A tryptophan on a helix, just past a loop carrying two acidic residues, marks the binding site on this bacterial phage ABA sandwich domain-containing protein. The binder is a nanobody. All the structures and binding effects described here come from computation, and none has been measured.

Target sequence: MDWTPISETAIWEKILLAESRMNAEQSRLWEWIKILPSKWQQTPWGDEGGGFWVVGLIGDFVLWFNDVEDGFNISHYKIHGHIEEYWCNQDELEWAIQSILNAIQMGYAANKCGPPIAGEYAADT

Starting nanobody: QLQLVESGGGLVQAGGSMRLSCAASRNLDGDYSGWHRQAPGKQRELVAKIMAWMSNWADSVKGRFTISRDNTKNTVYLQMNSLKVEDTAVYYCAARVPWHFQYYWGQGTQVTVSS

Predicted structure:
Amino acid sequence: MDWTPISETAIWEKILLAESRMNAEQSRLWEWIKILPSKWQQTPWGDEGGGFWVVGLIGDFVLWFNDVEDGFNISHYKIHGHIEEYWCNQDELEWAIQSILNAIQMGYAANKCGPPIAGEYAADT
Amino acid sequence: QLQLVESGGGLVQAGGSMRLSCAASRNLDGDYSGWHRQAPGKQRELVAKIMAWMSNWADSVKGRFTISRDNTKNTVYLQMNSLKVEDTAVYYCAARVPWHFQYYWGQGTQVTVSS
């Protein structure tokens, strides 16, 4: 109830500051995936603030800012304009970019003759 | 599934040092690892984080705590020096693996700093 969504000016300030901290490799990935900031819906956590700022797209993932928790997050989407997963990471943008970069590099290196590895959850047995 | 086990906590006098360890059940591949803490009656707060060559600290511990990683042991360390009573808390390890964009958490280890 006490959440005040950040302004477009504020999201741009966070982006510009993060860009100043990126190395060349991070900047190249960011330039490939960035979009003009746009508010996407996320239910129920985003409803009171009109959604969350999405700043990047790669495949079926969105890079978005959780201004309730003050951090950038990466989530799946199925329908443009709707964030499927709510996460509470408190990372600066370049830390989120590095996480994507790590995932891409591990997929390339792990299976040179086949599809990228499934670095997902595995059930204990 | 990623399992994280913290160790190394206990009782220490103010001004002392302590090292916490967080053993991961599998390789983290250079993705996020961090230490958080929660004192009684307070919210959990970031202490220090590391990913690849990047690291950062909370202002309250800057210059006193050091985060490091040993990839051959899948272990993340928090070296705590010049401990203060206000550092008393349960310390939790957090980590991610590639393409898992949510944090996994350990069970926590108690650190108690006495005057």

Each round makes substitutions in the nanobody and compares the result with the reference, the best design so far. Residues are numbered sequentially along each chain, without an antibody numbering scheme.

Round 1 tries M54T+F101E. In CDR2, M54 rests against target E94, W95 and Q98. In CDR3, F101 lies against target F61, I74 and S99, and its backbone hydrogen-bonds to N89. The pair greatly weakens predicted binding. The variant cannot be placed reliably. Putting a charge among nonpolar residues is probably costly, but either substitution could be responsible.

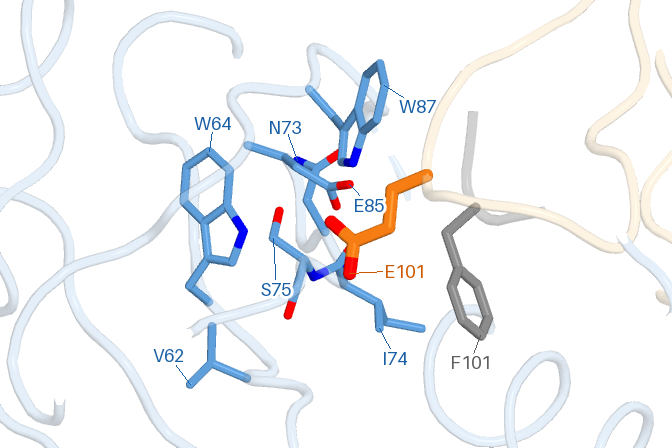
F101E, laid onto the reference pose, with the old side chain gray, the new one orange and target residues including W64, I74 and W87 blue. Dashes in these pictures mark polar contacts in a single prediction; the text counts only contacts that most of the models share.

Round 2 tests P98Y in CDR3, where the proline touches target A103 and M106. On a quick pass, it seems binding-neutral in the model. The tyrosine touches only A103. Nearby, binder W99 loses a hydrogen bond and F101 trades target F61 for W87, so gains and losses may cancel. The reference stays.

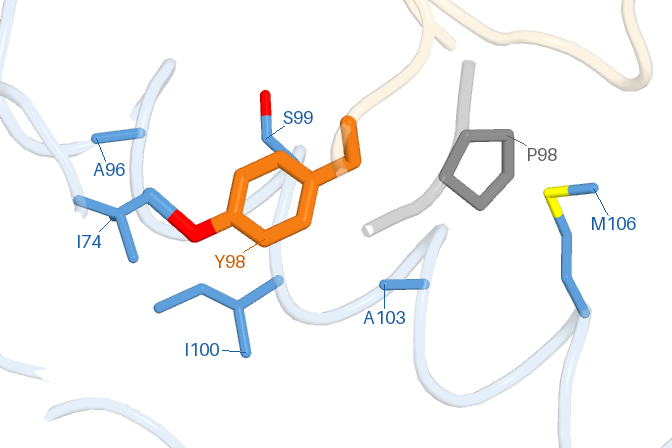
P98Y beside target I100, A103 and M106.

Round 3 makes D29W in CDR1, replacing an aspartate that sits against target M106. It would seem that D29W leaves predicted affinity higher, and it becomes the reference. The tryptophan covers target M106 and reaches A109. A ring likely suits this nonpolar patch better than a carboxylate does.

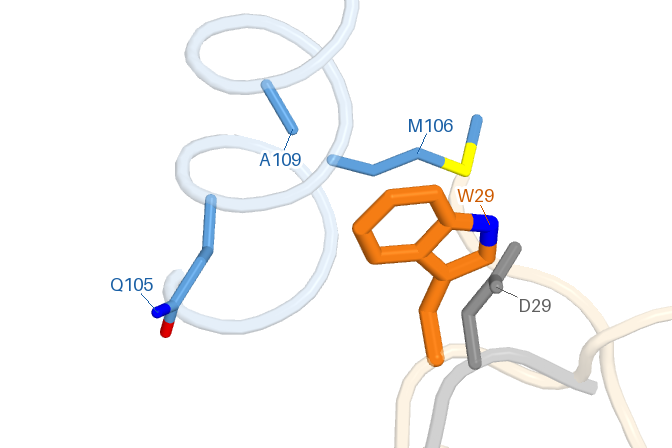
D29W beside target Q105, M106 and A109.

Round 4 combines G30D+D31S+K49R+Y103R. The G30 backbone hydrogen-bonds to target N102, and D31 to target S99. K49 pairs with target E92 and leans on W95, while Y103 grazes the target's N89 to D91 loop. The set weakens computed binding and is dropped. No dependable pose emerges, and the loss cannot be assigned to any one substitution.

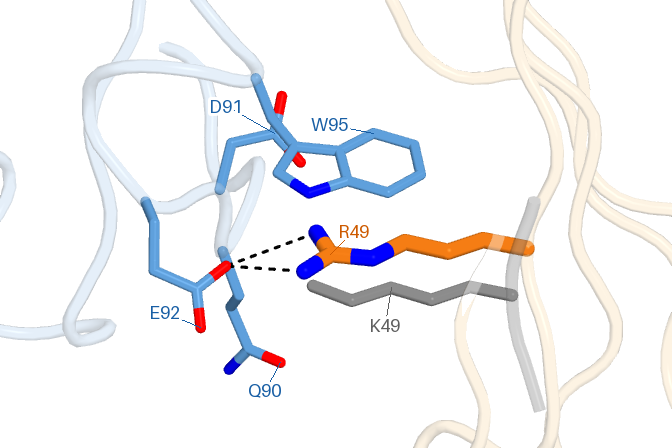
K49R near target D91, E92 and W95.

Round 5 tries M54D+P98Q. M54 contacts target W95 and Q98, and P98 contacts target N102, A103 and M106. At first look, the pair seems neutral for predicted binding, so the reference holds. The aspartate finds no stable partner, while the glutamine keeps target M106. The nanobody shifts, giving up its W29 contacts but forming hydrogen bonds elsewhere, which may compensate.

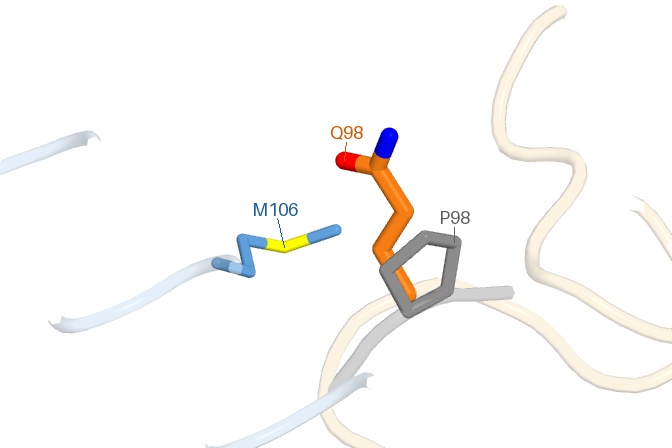
P98Q beside target M106, with the old binder laid onto the new pose.

Round 6 tests D31G, at the CDR1 aspartate that hydrogen-bonds to target S99. It would seem that D31G leaves modelled affinity lower. The pose becomes uncertain. Glycine has no side chain to accept that bond, and it may also loosen the loop.

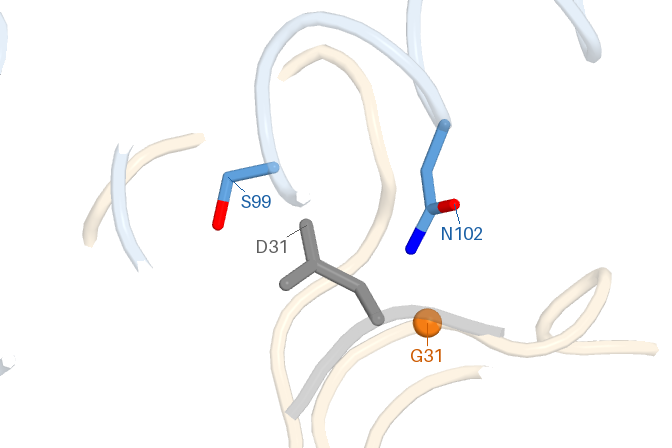
D31G near target S99 and N102.

Round 7 puts D31T at the same position, again replacing the partner of target S99. D31T sharply weakens predicted binding, and aspartate stays. There is no trustworthy pose to inspect. Threonine can form hydrogen bonds, so the position probably depends on aspartate's particular reach or charge.

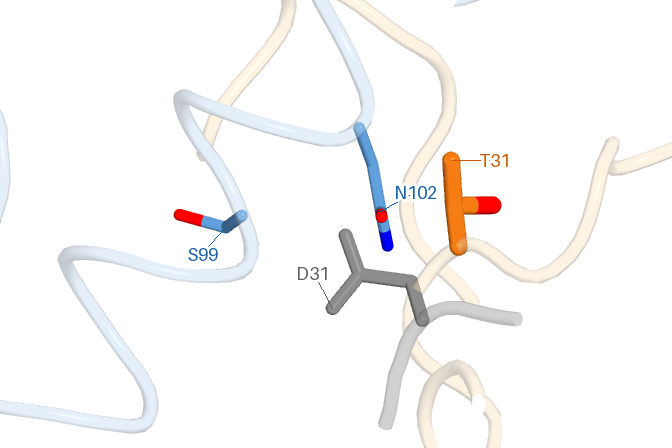
D31T near target S99 and N102.

Round 8 makes Q102H in CDR3, where the glutamine lies against target W87. A quick pass suggests that it helps predicted binding, and it joins the reference. The histidine touches the same tryptophan. A flat ring may fit the indole better, though the contacts themselves do not explain the gain.

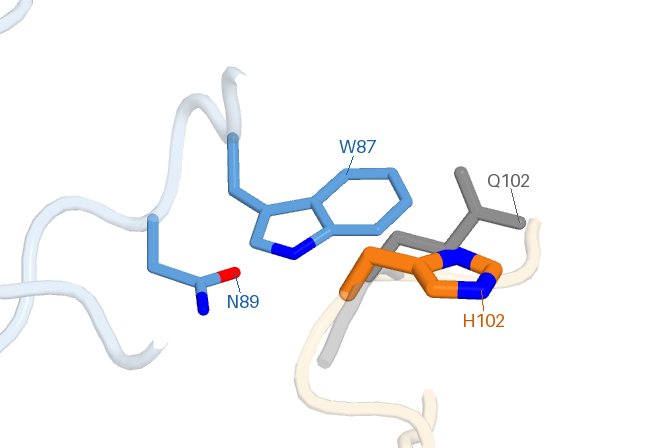
Q102H beside target W87 and N89.

Round 9 tries A52Y in CDR2, where the alanine touches target Q98. Expected affinity appears to stay where it was, and alanine is kept. The tyrosine meets target N102 instead, binder D31 switches from target S99 to N102, and binder G30 loses its bond there. The larger ring seems merely to redistribute contacts.

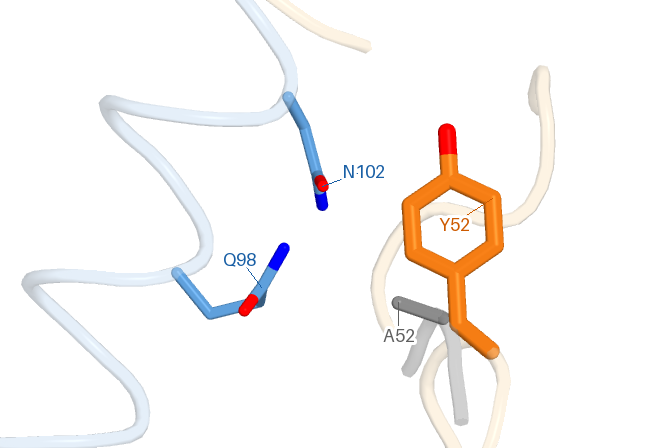
A52Y beside target Q98 and N102.

Round 10 tests R96K+Y103G in CDR3. R96 hydrogen-bonds to target N89 and forms a salt bridge with D91, while Y103 rests on target N89. The pair weakens modelled binding and is set aside. The lysine keeps the hydrogen bond without the salt bridge, and the glycine hardly reaches N89. Either could loosen the hold on this target loop.

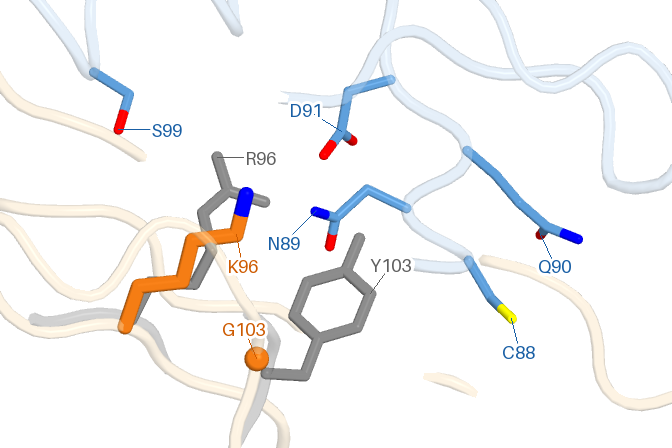
R96K+Y103G along target N89, Q90 and D91.

Round 11 makes W99N. This CDR3 tryptophan covers target F61, A103 and M106 and hydrogen-bonds to the A103 backbone. On a quick pass, W99N seems to hurt predicted binding, so it is not kept. The asparagine only brushes target A103 and M106, and is presumably too small and polar for the patch.

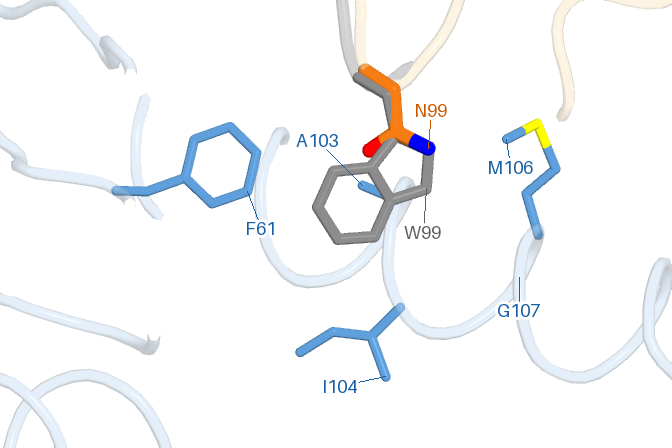
W99N near target F61, A103 and M106.

Round 12 tries Y103R alone, replacing the tyrosine that rests on target N89. It would seem to leave computed affinity higher, giving a new reference. The arginine keeps that contact and hydrogen-bonds to the backbone of target C88, while binder R96 gains a bond to target S99. These bonds may explain a benefit that was not visible in the combination of round 4.

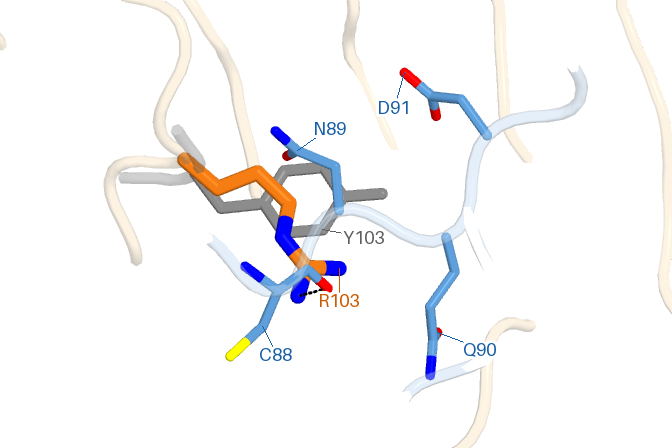
Y103R beside target C88, N89 and D91.

Round 13 tests W29H+H102F. W29 lies on target M106 and A109, and H102 on target W87. The pair improves predicted binding and is carried forward. H29 retains only target M106, and F102 stays on W87. Both positions still present rings, but no new contact accounts for the gain, and neither substitution can be credited alone.

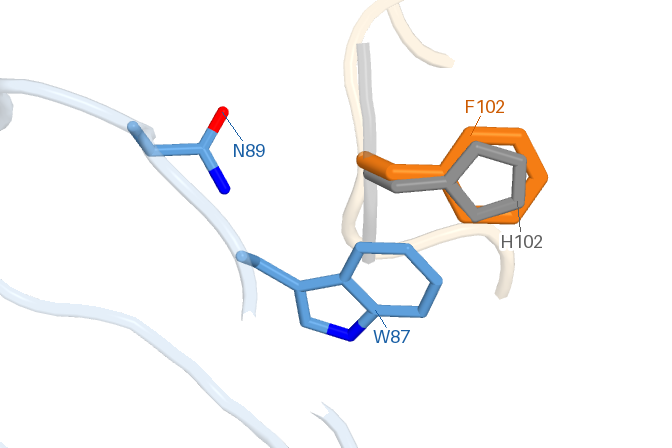
H102F beside target W87 and N89.

Round 14 makes R103Y, replacing the arginine that touches target N89 and bonds to the C88 backbone. At first look, it seems to hurt modelled binding, and arginine stays. The tyrosine keeps only the N89 contact, and binder D31 loses a bond to target N102. This agrees with round 12, suggesting that position 103 does more when it hydrogen-bonds to the loop.

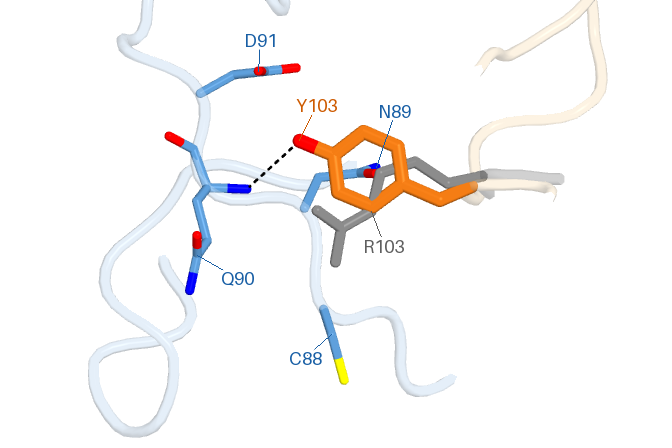
R103Y beside target C88, N89 and D91.

Round 15 tries R96M. The arginine hydrogen-bonds to target N89 and S99 and pairs with D91. It would seem that R96M leaves predicted affinity lower, so the reference is unchanged. The methionine just skims target N89 and S99, and binder R103 leaves target C88 for D91. That replacement salt bridge apparently cannot make up for the lost hydrogen bonds.

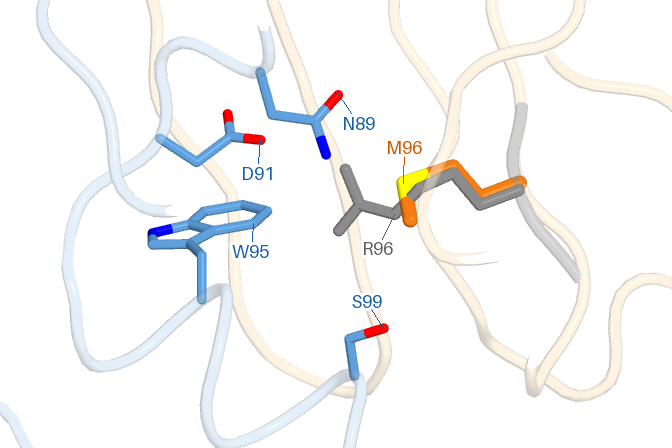
R96M near target N89, D91, W95 and S99.

Round 16 combines W53Q+R96M+F102H+R103Y. In CDR2, W53 has no lasting target contact. R96 bonds to target N89, D91 and S99, F102 lies on target W87, and R103 engages target C88 and N89. The set improves computed binding and becomes the reference.

Q53 remains unengaged, M96 makes only faint contact and H102 keeps target W87. The pose shifts, however, and Y103 now hydrogen-bonds to target N89, D91 and the Q90 backbone. Binder M51, M54 and F101 add contacts with target S99, E94 and I100, respectively. Two of these substitutions were unfavorable alone. One reading is that removing binder R96 lets the tyrosine take over the loop, though the other two substitutions may contribute.

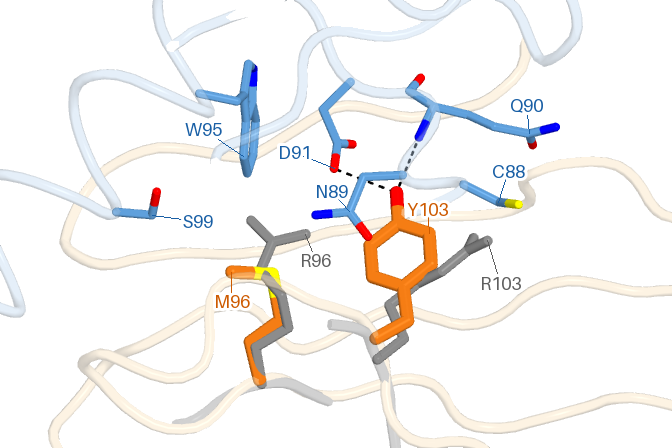
R103Y+R96M with target N89, Q90, D91 and W95.

Round 17 tests K49T. This CDR2 lysine forms salt bridges with target D91 and E92 and lies along W95. A quick pass suggests that K49T badly hurts predicted binding. The model settles on no clear pose. Short, uncharged threonine probably cannot span the tryptophan to reach the acids.

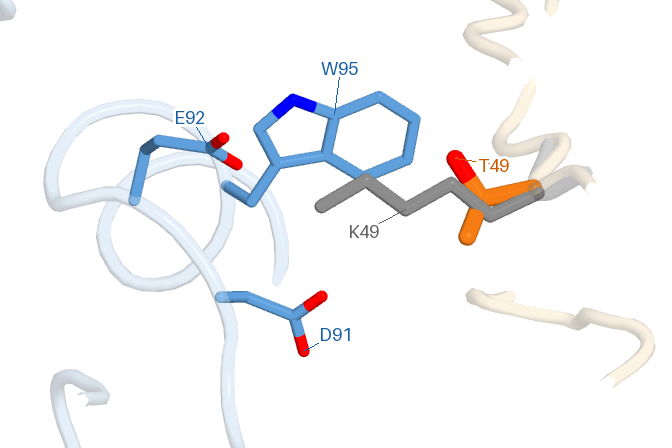
K49T, laid onto the reference pose, near target D91, E92 and W95.

Round 18 makes Y103Q, at the tyrosine that hydrogen-bonds to target N89, Q90 and D91. It appears to leave expected affinity lower, and tyrosine is retained. The glutamine touches target N89 but makes none of those bonds. Although polar, it likely lacks the reach and rigidity to do so in this pose.

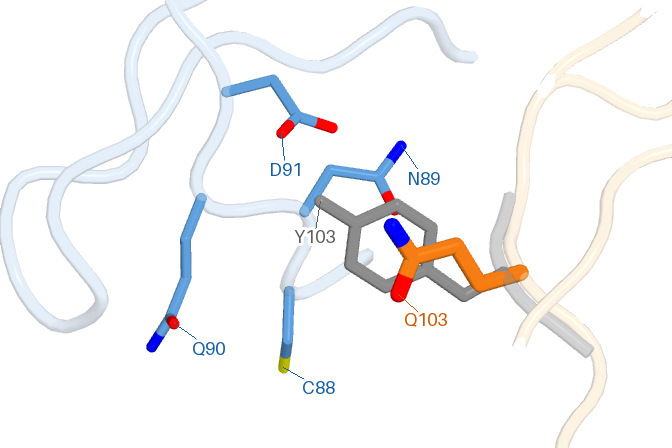
Y103Q beside target N89, Q90 and D91.

Round 19 tries K49M, again replacing the lysine that meets target D91, E92 and W95. K49M greatly weakens predicted binding, and lysine stays. No reliable pose is found. Methionine offers a similar length without the charge, which points to the salt bridges as the likely need.

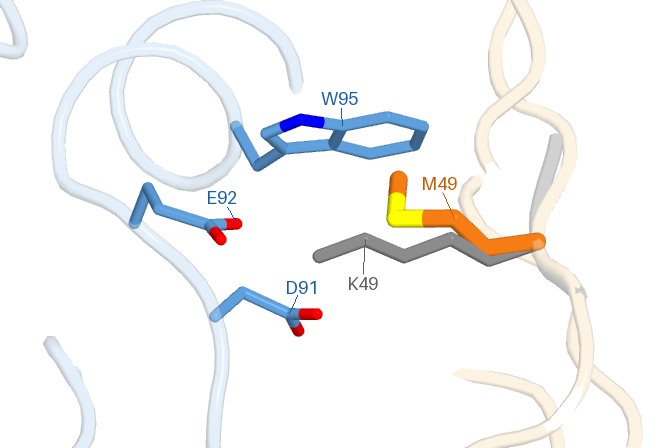
K49M, laid onto the reference pose, near target D91, E92 and W95.

The best design overall is the reference from round 16. It differs from the start by D29H+W53Q+R96M+Q102H and is predicted to bind far better.

Final nanobody: QLQLVESGGGLVQAGGSMRLSCAASRNLHGDYSGWHRQAPGKQRELVAKIMAQMSNWADSVKGRFTISRDNTKNTVYLQMNSLKVEDTAVYYCAAMVPWHFHYYWGQGTQVTVSS

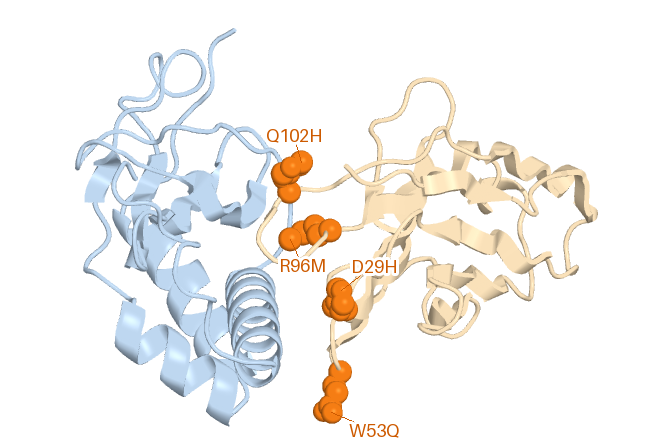
The whole final complex, with the target pale blue, the binder pale orange and the side chains that differ from the start as orange spheres.

The predictions favor a binder that serves both the acidic loop and the nonpolar surface of this target. On the polar side, they favor lysine at binder position 49, lying across target W95 to reach D91 and E92, and aspartate at 31, bonding to target S99 or N102. Binder position 103 does best when it hydrogen-bonds to the target's C88 to D91 loop. Arginine does this alongside binder R96, and tyrosine does it in the best design alongside M96, so the two positions are best chosen together.

For packing, the predictions favor large aromatics at binder positions 99 and 101, against target F61, I74 and A103, although 101 was changed only in a pair. They also favor rings at 29, against target M106, and at 102, against target W87. Binder M51 and M54 cover target W95 and Q98, while binder positions 52 and 98 tolerate change without gain. The things to avoid are removing the charge at 49 or 31, putting a small polar residue at 99, and giving up hydrogen bonds to the target loop without replacing them.